Designing a minibinder against a response regulator receiver protein

The target is a response regulator receiver protein from Alphaproteobacteria, and the sequence shown may be just one domain of it.

Target sequence: MSSDAPDRILIVEDEDNIALALSHVLKREGMEVSRATDGEAGLKAIRDTRPDLVLLDVMLPTMSGYEVCQAVRADRELAGIKILIMTARGNAMEQRKGLALGADGFIAKPFDLSKLLERTRALLAGEAESSNA

Starting binder, 75 residues: NPPPDYLSDDFMREFLSQHLTVKEAVAAMKKESKGQVQGAVFIELVQDYVKEKGAKLVSEHPDEIVAFIRRKLAQ

Structure prediction before any mutation:
Amino acid sequence: MSSDAPDRILIVEDEDNIALALSHVLKREGMEVSRATDGEAGLKAIRDTRPDLVLLDVMLPTMSGYEVCQAVRADRELAGIKILIMTARGNAMEQRKGLALGADGFIAKPFDLSKLLERTRALLAGEAESSNA
Amino acid sequence: NPPPDYLSDDFMREFLSQHLTVKEAVAAMKKESKGQVQGAVFIELVQDYVKEKGAKLVSEHPDEIVAFIRRKLAQ
């Protein structure tokens, strides 16, 4: 049986109001949410806490979201953590780069609430439904 | 063109001052934000303010409403 504990989400986002809105809606869905405000803090939090899913902005101070994603995928202990890249709308290059670096998906800013929740739950459900994949 | 930051203090203060009632502000934000997360959060928290304070007019006290929203987001 999967854990009854809430899914743990890390938001790596330097814009306060975006992060606050994401945290608010995800907490209302019963998730446990934490935040890092730059790429280096995000990577440290990933290593220290091993969240179930990371919502990862591409444009971050100190370390880009691409660099964070690369570091996570290069570490065998972290490589299975789900990463949802947050990209600018209409920026197909960012989307392609994120996927090539191993992100599990992307969602475009500005975030539609329904799509955010759908993508988040789909990634988490894949982890929960995958017994030995 | 990126959409406004619906949760910036300046945006919220100006937006609330432009609409007399909660119903007007909510309807306008639904049209403006089109389901975007920050707009949805704004709508939810304005409605929570009305439930807690019993207020019907939002244009007369935008600073109080913005402060309420900030407190809720900090929780």
């Amino acid at each position: 049986m999967s854990s009854d504990a809430p899914d743990r989400i890390l938001i790596v986002e330097d814009e306060d109001n975006i992060a606050l809105a994401l945290s608010h809606v995800l907490k209302r869905e019963g998730m446990e949410v934490s935040r890092a405000t730059d790429g280096e803090a995000g990577l440290k939090a990933i290593r220290d806490t091993r969240p179930d899913l990371v919502l990862l902005d591409v444009m971050l101070p100190t370390m880009s979201g691409y660099e964070v994603c690369q570091a996570v995928r290069a570490d065998r202990e972290l490589a299975g953590i789900k990463i949802l890249i947050m990209t600018a709308r209409g920026n197909a290059m960012e989307q392609r780069k994120g996927l090539a670096l191993g992100a599990d998906g992307f969602i475009a800013k500005p975030f539609d609430l329904s799509k955010l929740l759908e993508r988040t739950r789909a990634l988490l459900a894949g982890e929960a439904e995958s017994s030995n994949a | 063109n990126p959409p406004p930051d619906y949760l910036s203090d300046d945006f919220m203060r100006e937006f609330l001052s432009q609409h007399l009632t909660v119903k007007e502000a909510v309807a306008a934000m639904k049209k403006e934000s089109k389901g975007q997360v920050q707009g949805a959060v704004f709508i939810e928290l304005v409605q929570d303010y009305v439930k807690e304070k019993g207020a019907k007019l939002v244009s007369e006290h935008p600073d109080e409403i913005v402060a309420f929203i900030r407190r809720k987001l900090a929780q």

The site on the target combines a helical stretch from Asn17 to Arg28, a loop from Pro110 to Asp112, and Leu113 and Leu116 in the following helix. All structures and outcomes here are computed by a model, not measured. Every substitution is made in the binder, and each design is compared with the reference, the best design up to that point.

What does Leu7 to Lys do? This loop leucine rests against the target's Asn17 and Ala21, and its backbone hydrogen-bonds to Asn17.

Result: The design is far less likely to bind, by the model, and has no reliable placement on the target. A charged side chain probably suits this close contact poorly.

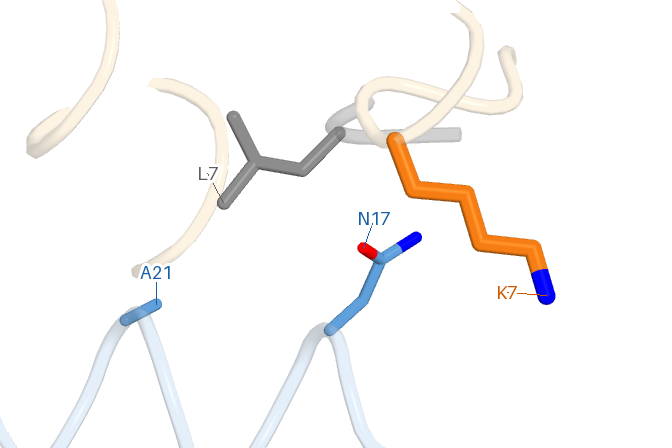
Leu7 to Lys near the target's Asn17 and Ala21, with the old side chain gray, the new one orange and target residues blue. The close-ups each come from a single predicted structure, whose polar contacts are dashed; the description keeps to bonds found in a majority of the models.

How does Gln38 to Ser fare? The glutamine, in the binder's third helix, only grazes the target's Asn17, Ile18 and Ala21.

Result: It comes out behind in the prediction. Serine keeps just a faint touch on Ala21, and seems too short and polar to cover this largely nonpolar patch.

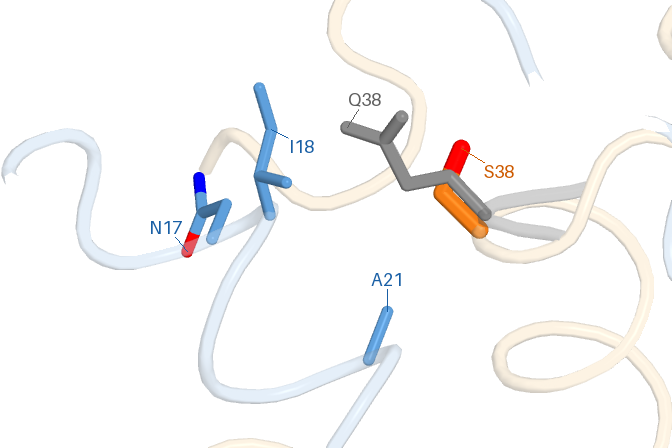
Gln38 to Ser beside the target's Asn17, Ile18 and Ala21.

What follows from Arg70 to Leu? From the fourth helix, the arginine hydrogen-bonds to the target's Asn17.

Result: The prediction puts this design far behind, with its position uncertain. Leucine's side chain cannot make that bond, which may explain the loss.

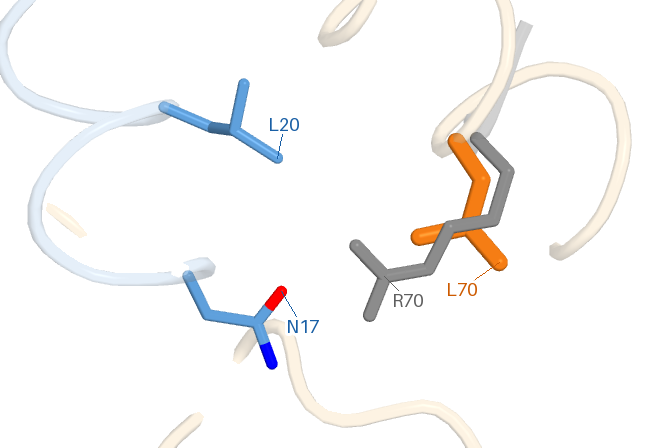
Arg70 to Leu near the target's Asn17 and Leu20.

What about Pro3 to Phe together with Leu73 to Gln? The loop proline meets the target's Pro110, while the fourth-helix leucine lies against its Leu20 and His24.

Result: By the model, binding is much less likely, and no dependable complex emerges. Two nonpolar contacts change at once, so neither substitution can be singled out.

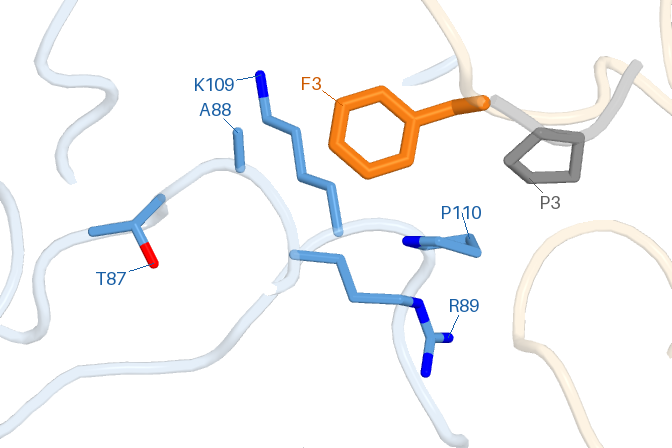
Pro3 to Phe near the target's Arg89, Lys109 and Pro110.

How does Leu73 to Met compare? The leucine bridges the target's Leu20 and His24.

Result: This design falls behind in the prediction. Methionine holds Leu20 but loses His24, and the binder's Leu7 loses the target's Ala21. Leucine's branched shape appears to matter as well as its nonpolar character.

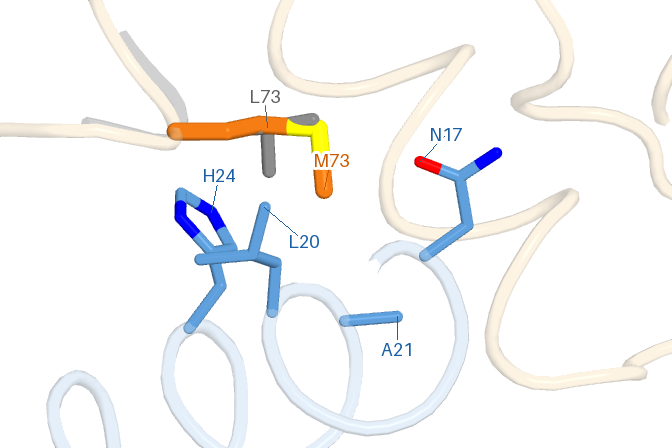
Leu73 to Met beside the target's Leu20 and His24.

What happens with Ser8 to Phe? This loop serine just brushes the target's Asn17.

Result: The model finds the design far less likely to bind and cannot place it with certainty. So faint a contact does not explain the drop, though the ring might disturb the loop carrying the binder's Asp5 and Leu7.

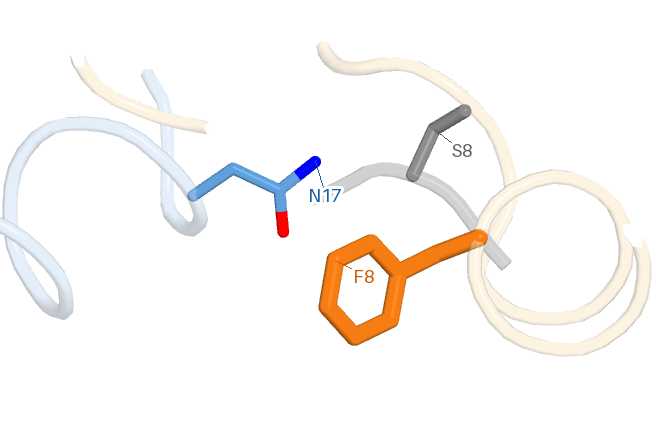
Ser8 to Phe near the target's Asn17.

What is the effect of Asp48 to Gln? The aspartate, in the third helix, has no lasting contact with the target.

Result: The prediction is about level, and the reference stays. Glutamine makes no lasting contact either, so the charge here seems to matter little.

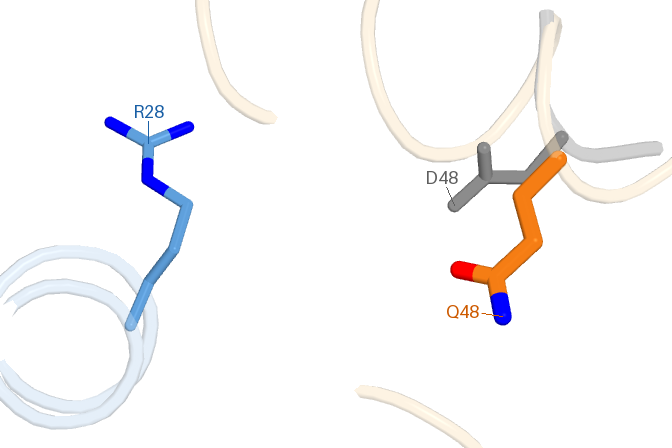
Asp48 to Gln near the target's Arg28.

How do Val37 to Leu and Arg71 to Lys fare together? The third-helix valine sits among the target's Ala21, Val25, Phe111 and Leu113, with a backbone-to-backbone hydrogen bond to Phe111. The arginine has no stable target contact.

Result: The pair comes out ahead in the prediction, and both enter the reference. Leu37 keeps Ala21, Val25, Phe111 and the backbone bond, trading Leu113 for the target's Leu22 and Leu116. Lys71 stays out of contact. Fuller occupation of a hydrophobic pocket is a plausible reason, but neither substitution is tested alone.

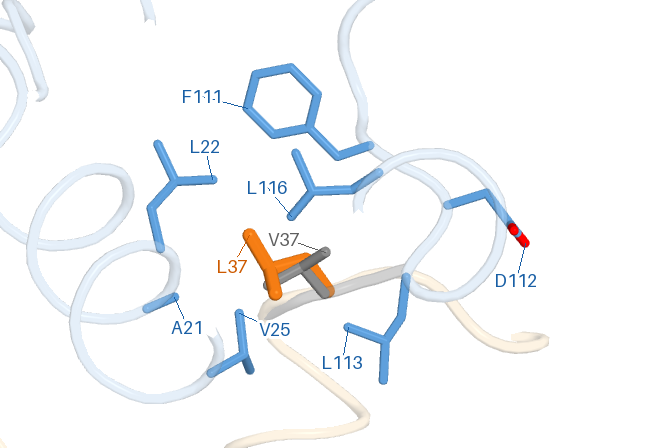
Val37 to Leu among the target's Ala21, Leu22, Val25, Phe111, Leu113 and Leu116.

What comes of Gln38 to Asn with Arg70 to His? The glutamine skims the target's Asn17, Ile18 and Ala21, and the arginine hydrogen-bonds to Asn17.

Result: Binding becomes much less likely, by the model, and the binder's placement is unreliable. Both side chains shorten and may fall short of their partners, but their effects cannot be separated.

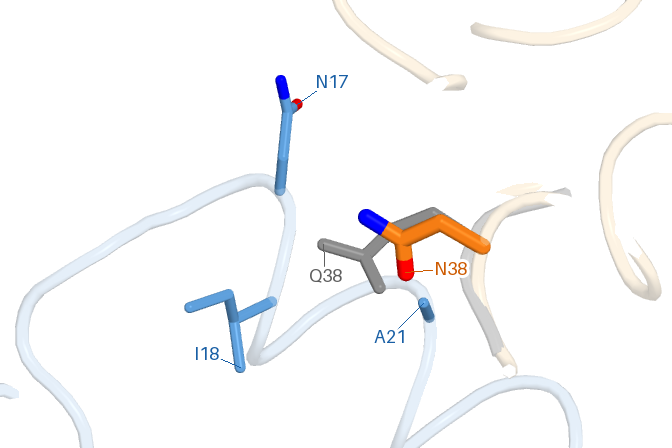
Gln38 to Asn beside the target's Asn17, Ile18 and Ala21.

What about Gly35 to Leu plus Val41 to Phe? The loop glycine shares a backbone hydrogen bond with the target's Leu113, and the third-helix valine touches its Ala21 and His24.

Result: This design lands far behind in the prediction, without a trustworthy complex. Leucine could strain a loop shape that glycine permits, phenylalanine could crowd the target's helix, or both.

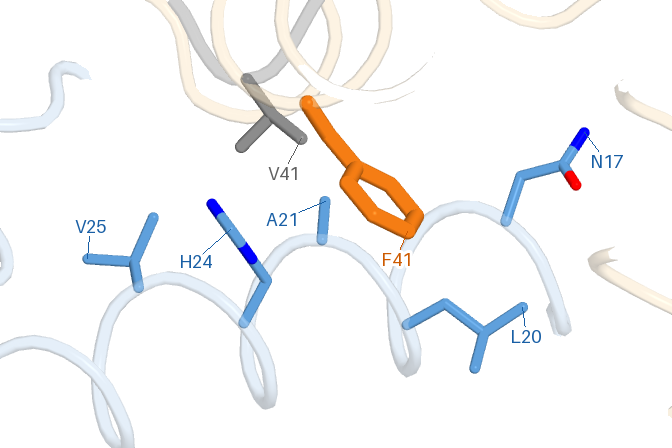
Val41 to Phe facing the target's Ala21, His24 and Val25.

What does Val41 to Thr do? The valine nestles against the target's Ala21 and His24.

Result: The design is less likely to bind, by the model. Threonine keeps both contacts, so lost partners do not explain it. It has a hydroxyl in place of one methyl, which suggests this spot prefers a nonpolar group.

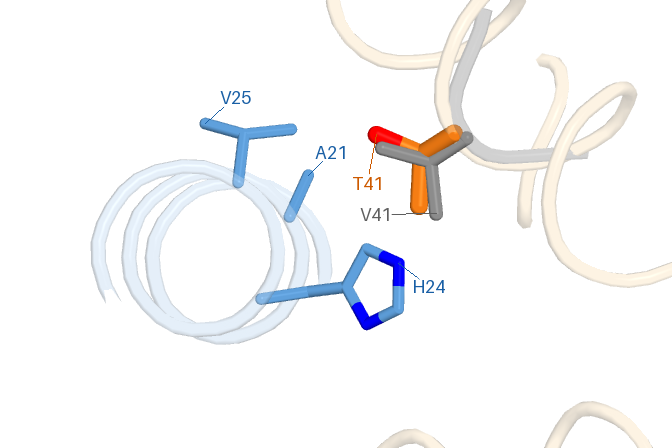
Val41 to Thr against the target's Ala21, His24 and Val25.

Where does Leu73 to Asn stand? The leucine covers the target's Leu20 and His24.

Result: It trails the reference in the prediction. Asparagine retains only Leu20, and the binder's Gln75 loses its backbone hydrogen bond to the target's Lys27. As with methionine, the missing His24 contact is a likely contributor.

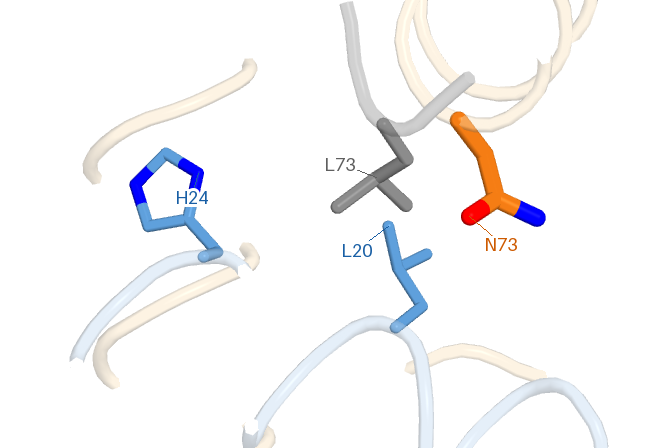
Leu73 to Asn beside the target's Leu20 and His24.

What happens with Gln38 to Leu? The glutamine makes only glancing contact with the target's Asn17, Ile18 and Ala21.

Result: By the model, this design is more likely to bind, and it becomes the reference. Leucine settles against Ile18 and Ala21, probably burying nonpolar surface that glutamine and serine cover poorly.

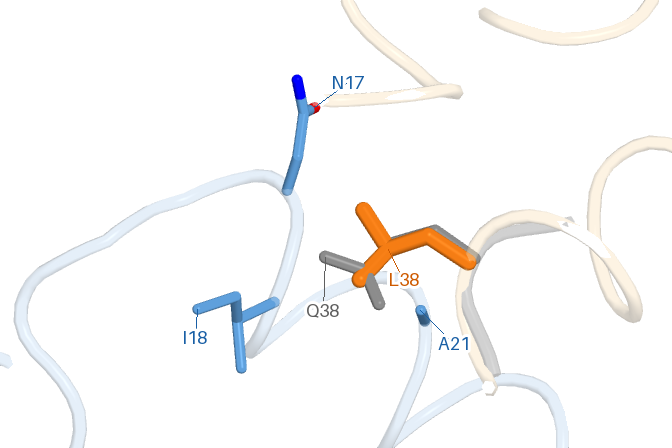
Gln38 to Leu beside the target's Asn17, Ile18 and Ala21.

How does Asp5 to His fare? This loop aspartate lies against the target's Asn17 and hydrogen-bonds to it.

Result: The prediction places it behind. Histidine has no persistent target contact, so the lost bond to Asn17 is the likely cost.

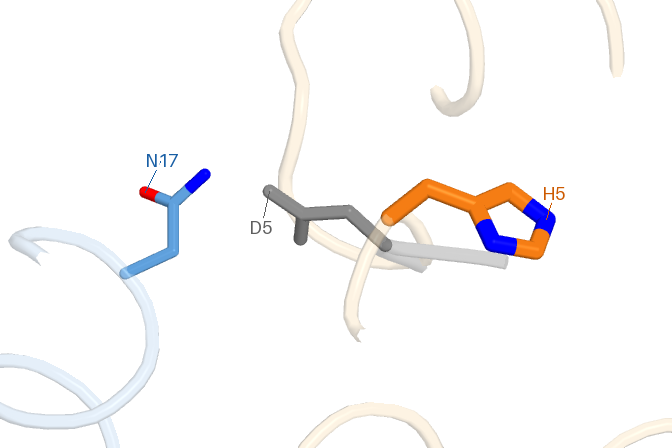
Asp5 to His near the target's Asn17.

What follows from Leu37 to Tyr? The leucine occupies the pocket of the target's Ala21, Leu22, Val25, Phe111 and Leu116.

Result: The design is far less likely to bind, by the model. Tyrosine keeps the backbone bond to Phe111 and gains the target's Ile18 and Leu113, but loses Val25 and Leu116. The binder's Gly35 also loses its bond to Leu113, suggesting that the bulky ring displaces the neighboring backbone.

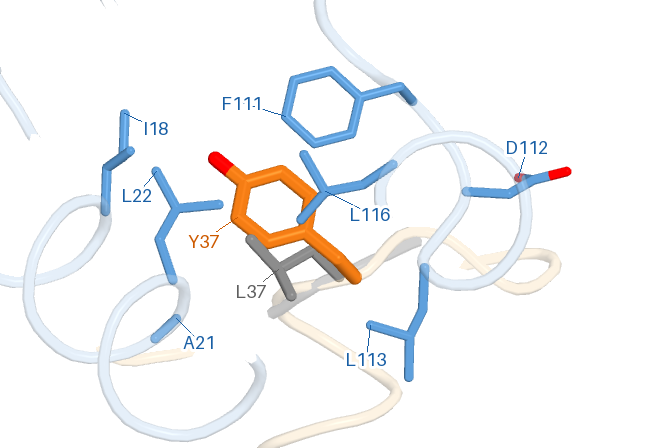
Leu37 to Tyr among the target's Ile18, Ala21, Leu22, Phe111, Leu113 and Leu116.

What is the effect of Gln36 to Lys? This loop glutamine leans on the target's Pro110.

Result: The two designs come out roughly even in the prediction, so glutamine stays. Lysine touches Pro110 too, and either long side chain appears adequate.

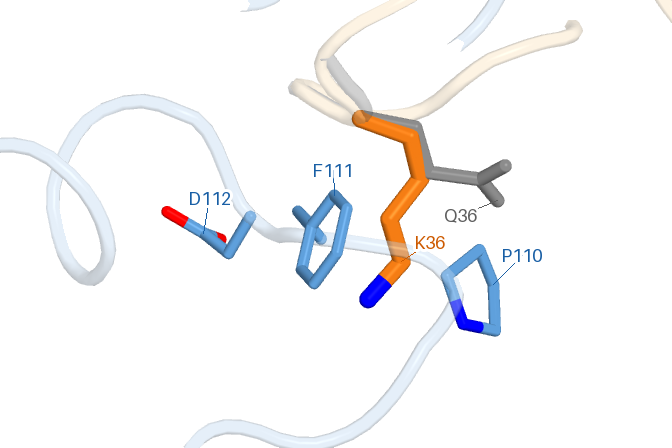
Gln36 to Lys beside the target's Pro110, Phe111 and Asp112.

What does Leu37 to Ala do? The leucine reaches the target's Ala21, Leu22, Val25, Phe111 and Leu116.

Result: It comes out far behind in the prediction. Alanine preserves the backbone bond but touches only the target's Phe111 and Leu113, presumably leaving much of the pocket empty.

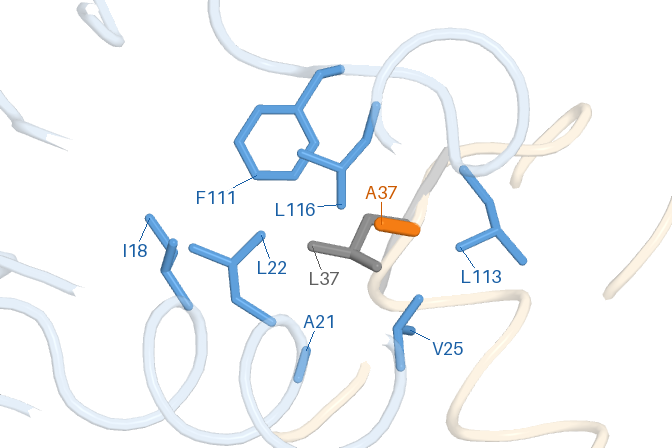
Leu37 to Ala among the target's Ala21, Leu22, Val25, Phe111, Leu113 and Leu116.

How does Val22 to Pro compare? This valine, in the binder's second helix, makes no sustained contact with the target.

Result: The design moves ahead in the prediction and becomes the reference. Proline makes no such contact either, so the interface offers no explanation. Its rigid ring might steady the binder's own fold.

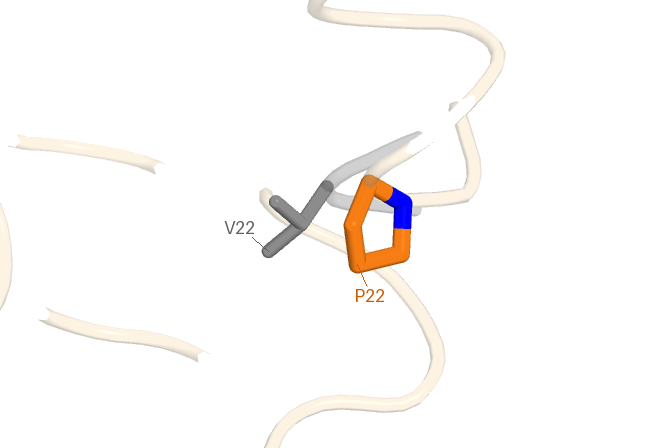
Val22 to Pro, with no target residue close enough to be drawn.

What about Leu37 to Phe with Leu45 to Phe? Leu37 fills the pocket around the target's Val25 and Phe111, while Leu45, in the same helix, now only brushes the target's His24.

Result: The model rates binding as much less likely. Phe37 keeps leucine's partners and adds the target's Asp112 and Leu113, and Phe45 meets His24. However, the binder's Gly35 loses its bond to Leu113, its Leu38 loses Ala21 and its Val41 loses His24. One or both rings may wedge the helix away.

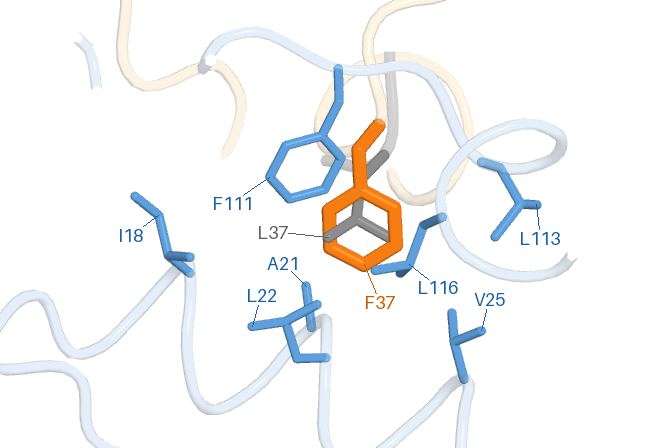
Leu37 to Phe among the target's Ala21, Leu22, Val25, Phe111, Leu113 and Leu116.

The best design overall carries Val22 to Pro, Val37 to Leu, Gln38 to Leu and Arg71 to Lys. It comes out far ahead of the start in the prediction, and the model is confident of its interface.

Final binder: NPPPDYLSDDFMREFLSQHLTPKEAVAAMKKESKGQLLGAVFIELVQDYVKEKGAKLVSEHPDEIVAFIRKKLAQ

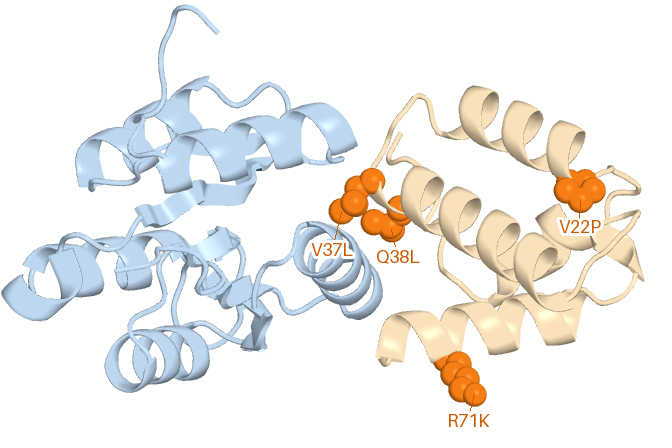
The whole final complex, with the target pale blue, the binder pale orange and side chains that differ from the start as orange spheres.

For this target, the predictions favor medium-sized aliphatic side chains at the center of the interface. Leucine at binder position 37 fills the pocket around the target's Leu22, Val25, Phe111 and Leu116. Leucine at 38 covers Ile18 and Ala21, valine at 41 meets Ala21 and His24, and leucine at 73 spans Leu20 and His24.

Around that core, the predictions favor keeping the hydrogen bonds from the binder's Asp5, Arg70 and Leu7 backbone to the target's Asn17. The final model also retains backbone bonds from binder positions 35, 37 and 75 to the target's Leu113, Phe111 and Lys27, and a salt bridge from the binder's Glu44, never varied, to the target's Arg28. Binder positions 36 and 48 each tolerate the one change tried, and proline is favored at 22, away from the interface.

The predictions argue against alanine or tyrosine at binder position 37, small polar residues at 38, 41 or 73, methionine at 73, lysine at 7 and phenylalanine at 8. Extra contacts from a large ring appear to be of little use when neighboring residues lose theirs.